Designing a minibinder against a putative membrane protein insertion efficiency factor

The surface to be covered was a largely helical, hydrophobic face of the putative membrane protein insertion efficiency factor from Thermoanaerobacter pseudethanolicus. Every structure and binding outcome here came from computation rather than experiment.

Target sequence: MKNVVIFLIKLYQRYISPMKPRSCRFYPTCSQYSIEAISKYGLLKGGIMSIWRILRCNPFNPGGYDPVK

Starting minibinder, 82 residues: DEEFEEEDDDDDDGDLETMIRKLRKILRIMRKVLRFIIKNNGGNGNDPDVIVAIIFIEIMIMEIMALIAELERRLAQEQQQQ

Structure prediction before any mutation:
């Protein structure tokens, strides 16, 4: 299950990210964060962390350095 | 049951129609995977791993749909201005 999700994130990152200029203000990017979180903590915990990160990645948040802990 | 392994080596030509076509192809694949996951896992079981996967895929689908809509809008405007 998580391998399928990681594959889809990689596909998104490879093909769609170059079409979108500056889609994320955080480092690492939301897609890279998702891959690391899911790989490290599993699909459930990593996925929740990733959704939380995406919610924080909005126009009103200044962004910054927010790596997977 | 159709596996589409069409490898269109499309090196970002800046052509809006090509970009839209590629995004629509990716969207079809993601929707197909989403339906497959729902059928195999989401019927009666509320496995949290499956729920999180579905939500994450839906977010990615929404982002692709928004990008396609923006590109189609630009394409229509470019044709009108010329």

Each step mutated the current lead, meaning the best design so far. Mutations always refer to the binder.

1. The N41Y+L67Y variant was predicted to engage the target about as strongly as the starting design did. Tyrosines replaced a polar residue in binder helix 1 and an aliphatic one in helix 2. Neither design could be placed reliably on the target, so contacts offered no explanation. The start remained the current lead.

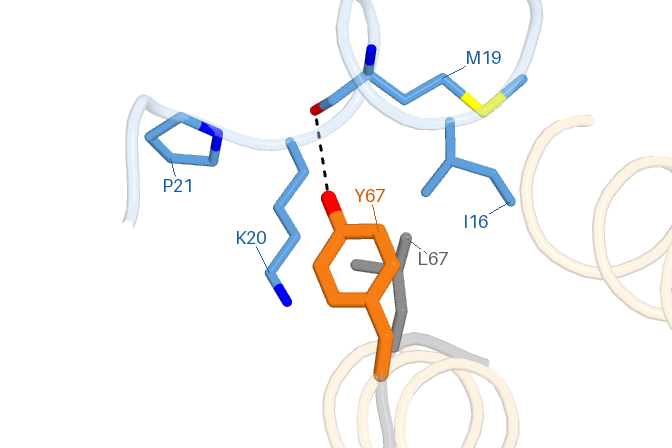
L67Y near target Ile16, Met19, Lys20 and Pro21, with the old side chain gray, the new one orange and target residues blue. In every panel, a dashed line is a polar contact in that particular model; the text counts only contacts that most of the models share.

2. Introduced into the binder, D49V+A53L+I64L lowered the predicted affinity. Helix 2 lost a charge and gained hydrophobic bulk, yet its position on the target stayed uncertain. The mutations were dropped.

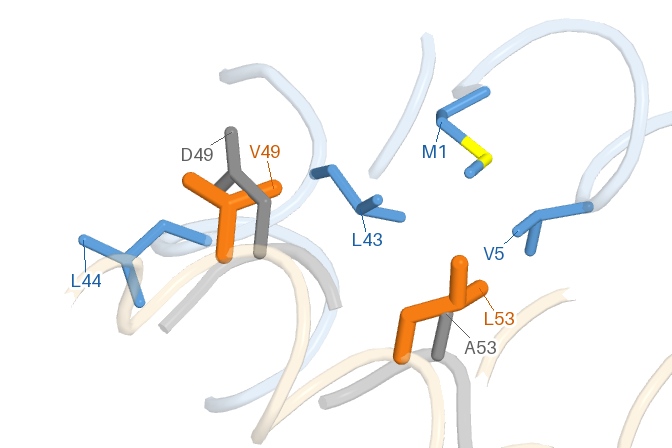
D49V+A53L beside target Met1, Val5, Leu43 and Leu44.

3. The computed outcome of M30V+D49I+E63Y was a loss of engagement. Two acidic residues in helix 2 became uncharged, and a helix 1 methionine became shorter and branched. Without a dependable pose, the cause remained unclear, and the set was discarded.

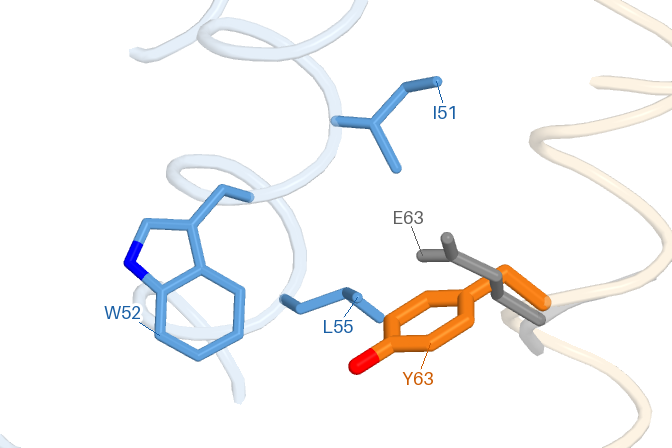
E63Y near target Ile51, Trp52 and Leu55, with the old binder laid onto the new pose.

4. Carrying M19A+K22I, the binder was expected to bind slightly less readily. Helix 1 gave up a long hydrophobic side chain and a positive charge, but no trustworthy complex emerged to account for the small decline. The current lead stood.

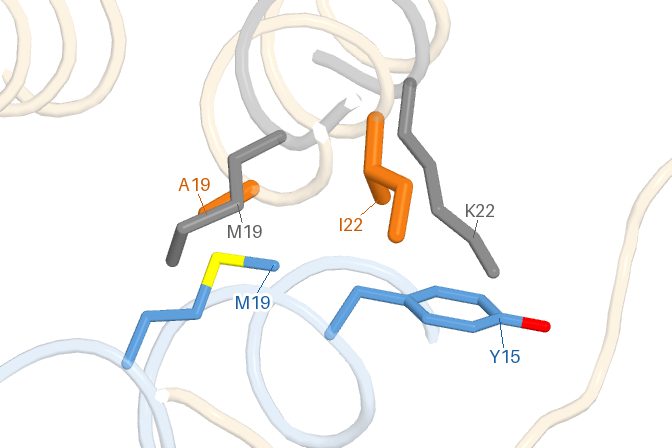
M19A+K22I beside target Tyr15 and Met19.

5. Against the current lead, D49L+V52F+A53L was predicted to make a poorer binder. The pose was again unresolved, and the set was dropped. Every hydrophobic replacement of binder Asp49 had now accompanied a loss, although none was tested alone.

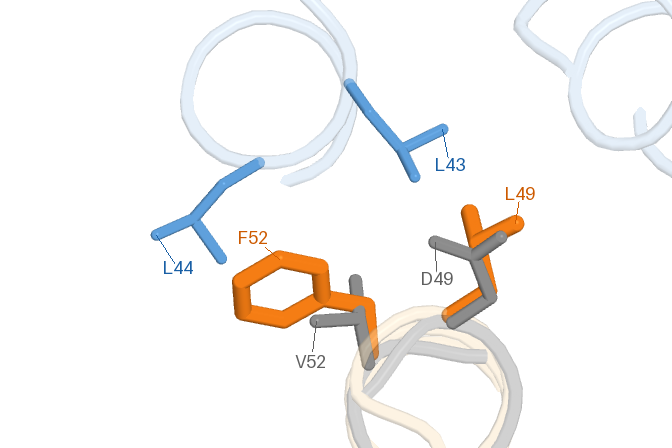
D49L+V52F near target Leu43 and Leu44, with the old binder superimposed on the new pose.

6. With E2P+M30H, the complex was predicted to form more readily. A credible pose appeared, in which binder His30 lay against target Leu8 and hydrogen-bonded to its backbone. Histidine's ring can both pack and donate a hydrogen bond, whereas methionine's side chain has no donor. Binder Pro2, in a loop, made no lasting contact, so His30 was the likelier cause, though it was not isolated. This variant became the current lead.

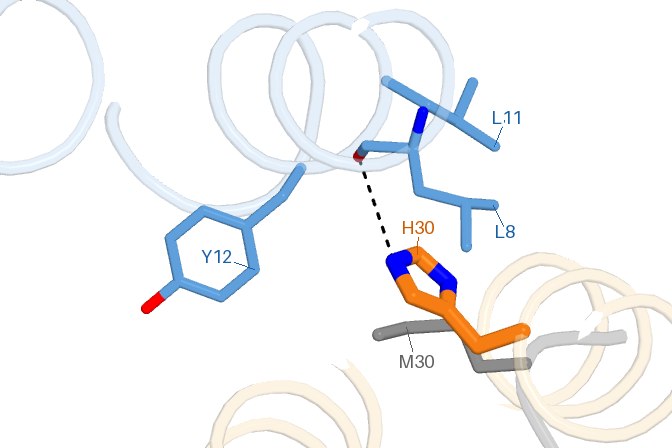
M30H beside target Leu8, Leu11 and Tyr12.

7. The L23A+V50A variant engaged the target more strongly in the prediction. Binder Ala50 settled against target Met1, which valine had only grazed, while Ala23 kept little of leucine's contact with target Ile16 and Met19. Binder Ile26 left target Leu11, and binder Asp49 lost its hydrogen bond to the target Leu44 backbone. Smaller side chains may have let the helices seat better despite these losses. Both mutations were kept.

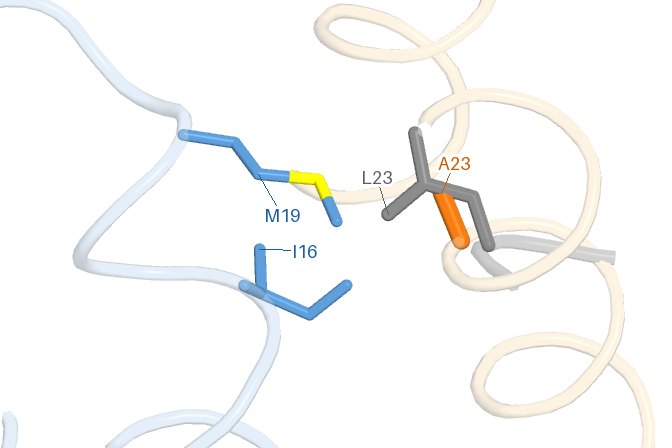
L23A beside target Ile16 and Met19.

8. Introducing I29V+F56L roughly conserved the predicted affinity. Binder Phe56 had reached target Ile9, Ser34, Ser50 and Ile54, whereas leucine rested on Ile51. Binder Val29 only brushed target Leu11, where isoleucine had packed. New contacts, including a hydrogen bond from binder Asp9 to target Tyr15, may have compensated. Neither mutation was retained.

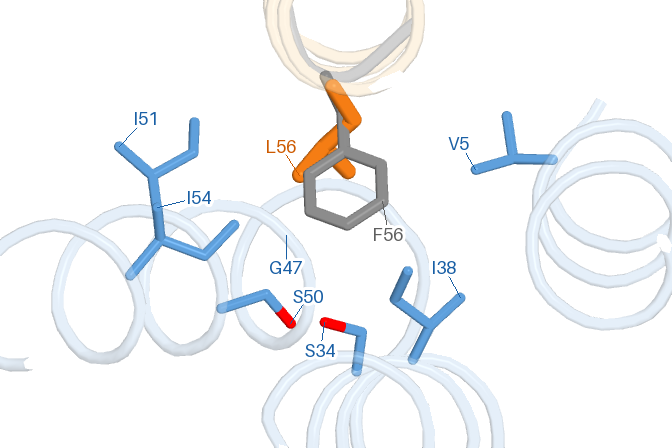
F56L among target Val5, Ser34, Ile38, Gly47, Ser50, Ile51 and Ile54.

9. The modelled outcome of F36M+F56L+L67A was essentially no change in engagement. Binder position 36 made no stable contact before or after, and Leu56 again met target Ile51. Binder Ala67 surrendered most of leucine's packing against target Ile16, Met19 and Lys20, perhaps offset by new helix 1 contacts, including those with target Leu11 and Tyr15. The current lead was unchanged.

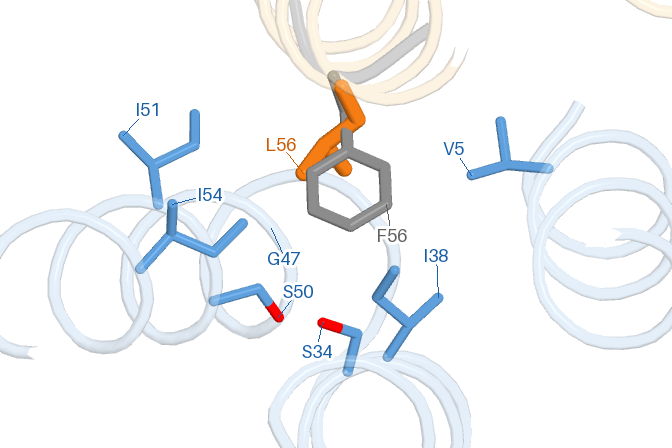
F56L with target Val5, Ser34, Ile38, Gly47, Ser50, Ile51 and Ile54.

10. Bearing A50V+E63V, the binder was predicted to bind less readily. Binder Val63 touched target Tyr12 and Tyr27 but could not reproduce glutamate's hydrogen bond to Tyr12. Restoring binder Val50 also loosened the contact with target Met1. Either change could have explained the loss, and both were rejected.

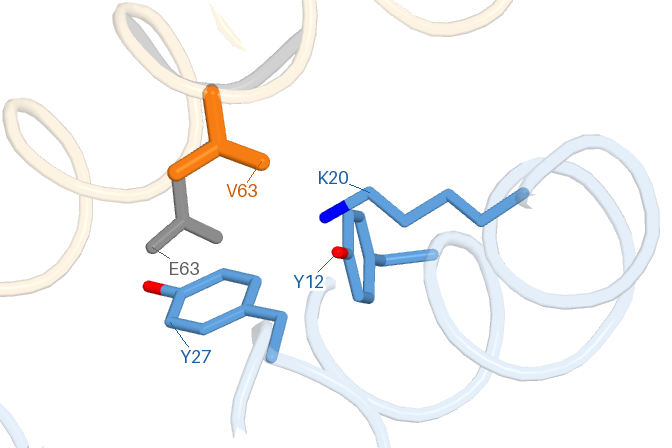
E63V beside target Tyr12, Lys20 and Tyr27.

11. Against the current lead, V33G+K39R was predicted to leave binding about the same. Lacking a side chain, binder Gly33 scarcely reached target Val4 and Leu8, which valine had covered. Position 39 stayed positive and made no persistent contact. Gains elsewhere, including a backbone hydrogen bond from binder Phe4 to target Arg14, possibly made up the difference. The pair was not kept.

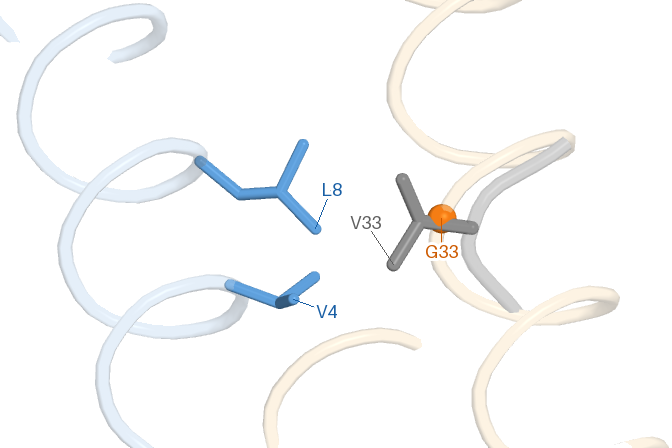
V33G beside target Val4 and Leu8.

12. After E3D+T18S+I29V, the complex was expected to form about as readily. Binder positions 3 and 18 had no regular target partner in either design, and Val29 preserved the contact with target Leu11. These conservative changes seemed tolerated but were not carried forward.

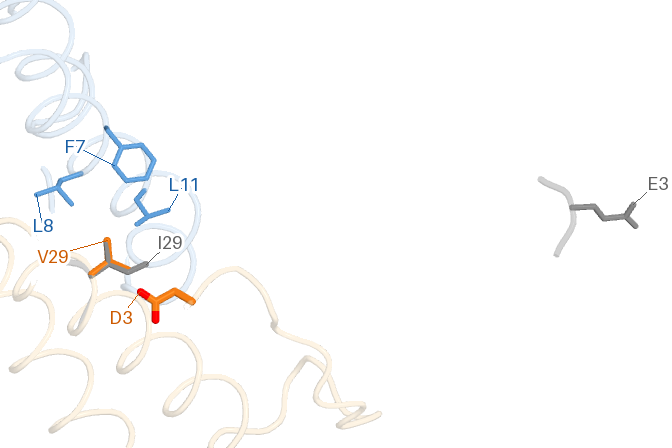
E3D+I29V, shown with target Phe7, Leu8 and Leu11.

13. The H30M+V33T+A50V variant was computed to engage the target less strongly than the current lead did. Binder Met30 lay against target Leu8 and Tyr12 but lacked histidine's hydrogen bond. Binder Thr33 lost target Val4, and binder Val50 again only skimmed target Met1. Reversing parts of steps 6 and 7 plausibly caused the decline, though the effects were inseparable. The set was dropped.

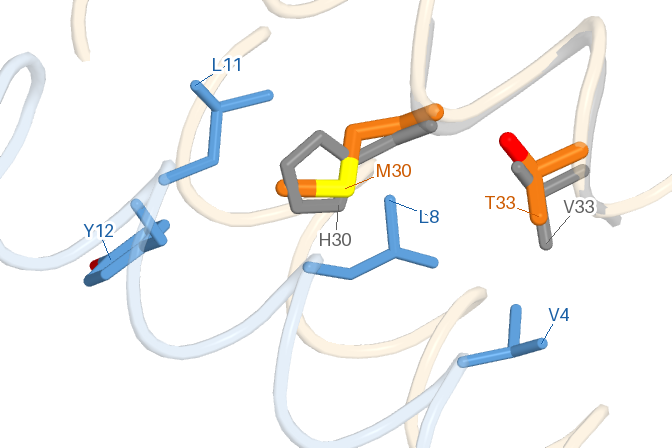
H30M+V33T beside target Val4, Leu8, Leu11 and Tyr12.

14. Introduced together, D1G+D9E+E70M improved the predicted affinity. Binder loop positions 1 and 9 still formed no lasting contact. Binder Met70, unlike the glutamate before it, packed against target Pro21, suggesting that a flexible nonpolar side chain suited the proline ring. Reduced negative charge may also have mattered. All three mutations entered the current lead.

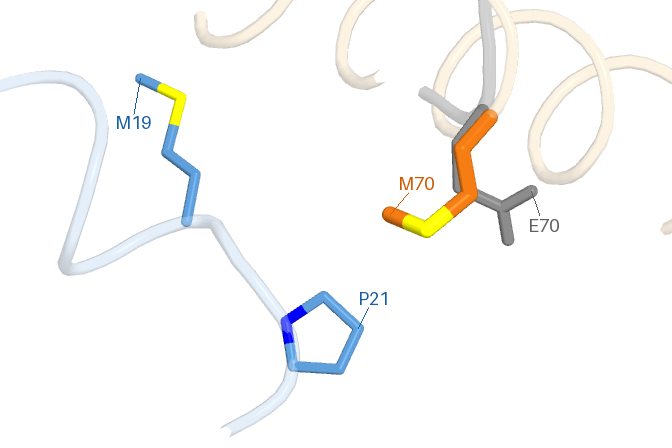
E70M beside target Met19 and Pro21.

15. The predicted outcome of F36M+N40A+F56L was improved engagement. Binder Leu56 again traded phenylalanine's broader contacts for target Ile51, which binder Ile59 released. Positions 36 and 40 had no stable target partner, so the contacts did not explain the gain. Alanine may have stabilized helix 1, and F56L, already present in two neutral sets, could not take the credit alone. The set was kept.

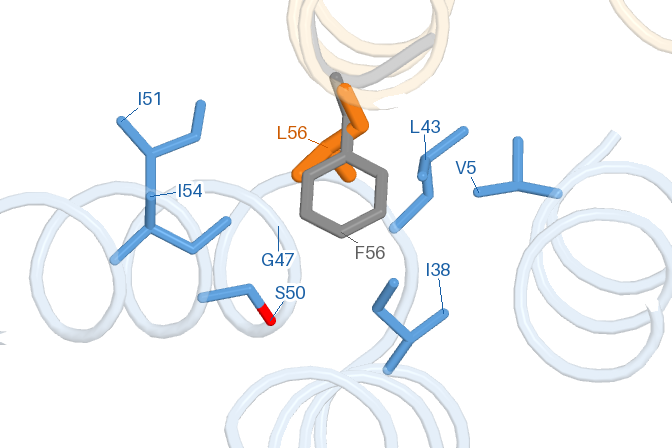
F56L among target Val5, Ile38, Leu43, Gly47, Ser50, Ile51 and Ile54.

16. Given H30K+V33M+I64F, the binder was predicted to bind far less readily, and no reliable pose remained. Previously, binder His30 and Val33 had both contacted target Leu8, while binder Ile64 lay against target Tyr12 and Ile16. A charge and two larger side chains may have disrupted this hydrophobic patch. The mutations were rejected.

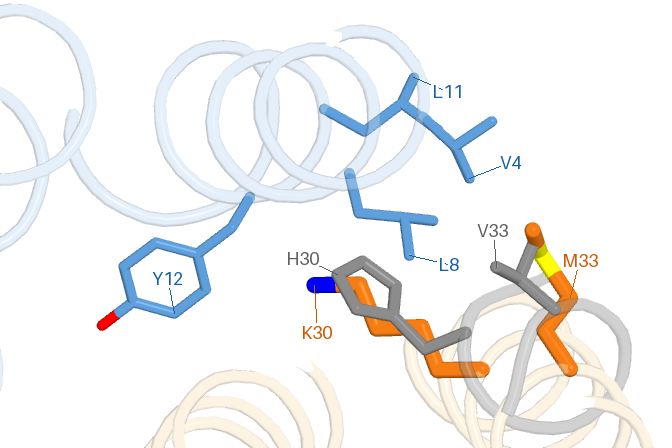
H30K+V33M near target Val4, Leu8, Leu11 and Tyr12.

The best design overall came from step 15 and carried D1G+E2P+D9E+L23A+M30H+F36M+N40A+V50A+F56L+E70M. It was predicted to bind far better than the start, with moderate confidence in its modelled interface.

Final sequence: GPEFEEEDEDDDDGDLETMIRKARKILRIHRKVLRMIIKANGGNGNDPDAIVAIILIEIMIMEIMALIAMLERRLAQEQQQQ

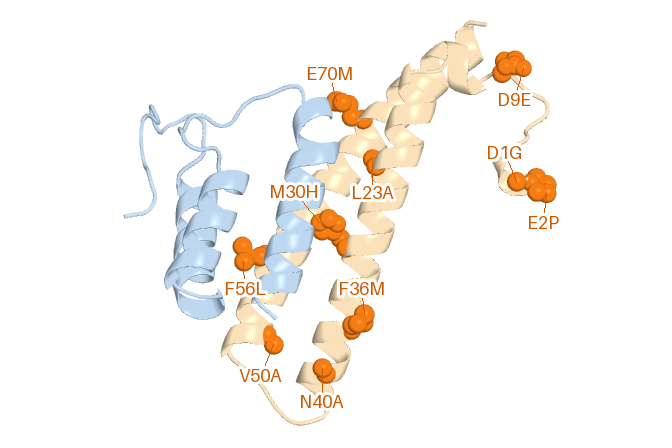
The whole final complex, with the target pale blue, the binder pale orange and side chains that differ from the start as orange spheres.

For this target, the predictions favored two hydrophobic helical faces with well-placed polar groups. On helix 1, binder Ile26, Ile29 and Val33 covered target Val4, Leu8, Leu11, Tyr15 and Ile16. On helix 2, binder Ile57, Met60, Ile64 and Leu67 lined the target stretch from Leu8 to Met19, while binder Ile55, Leu56 and Ile59 met target Ile51 and Ile54. The polar anchors were binder His30, bonded to the target Leu8 backbone, and binder Glu63, which hydrogen-bonded to target Tyr12 and formed a salt bridge with Lys20.

The predictions also favored small side chains at binder positions 23 and 50, and possibly methionine at 70, while tolerating trimming at 29, 33 and 67. They disfavored sets that replaced either polar anchor, restored Val50, made Asp49 hydrophobic or added bulk at 33 and 64. Because mutations always came in groups, each single-position preference remained an inference.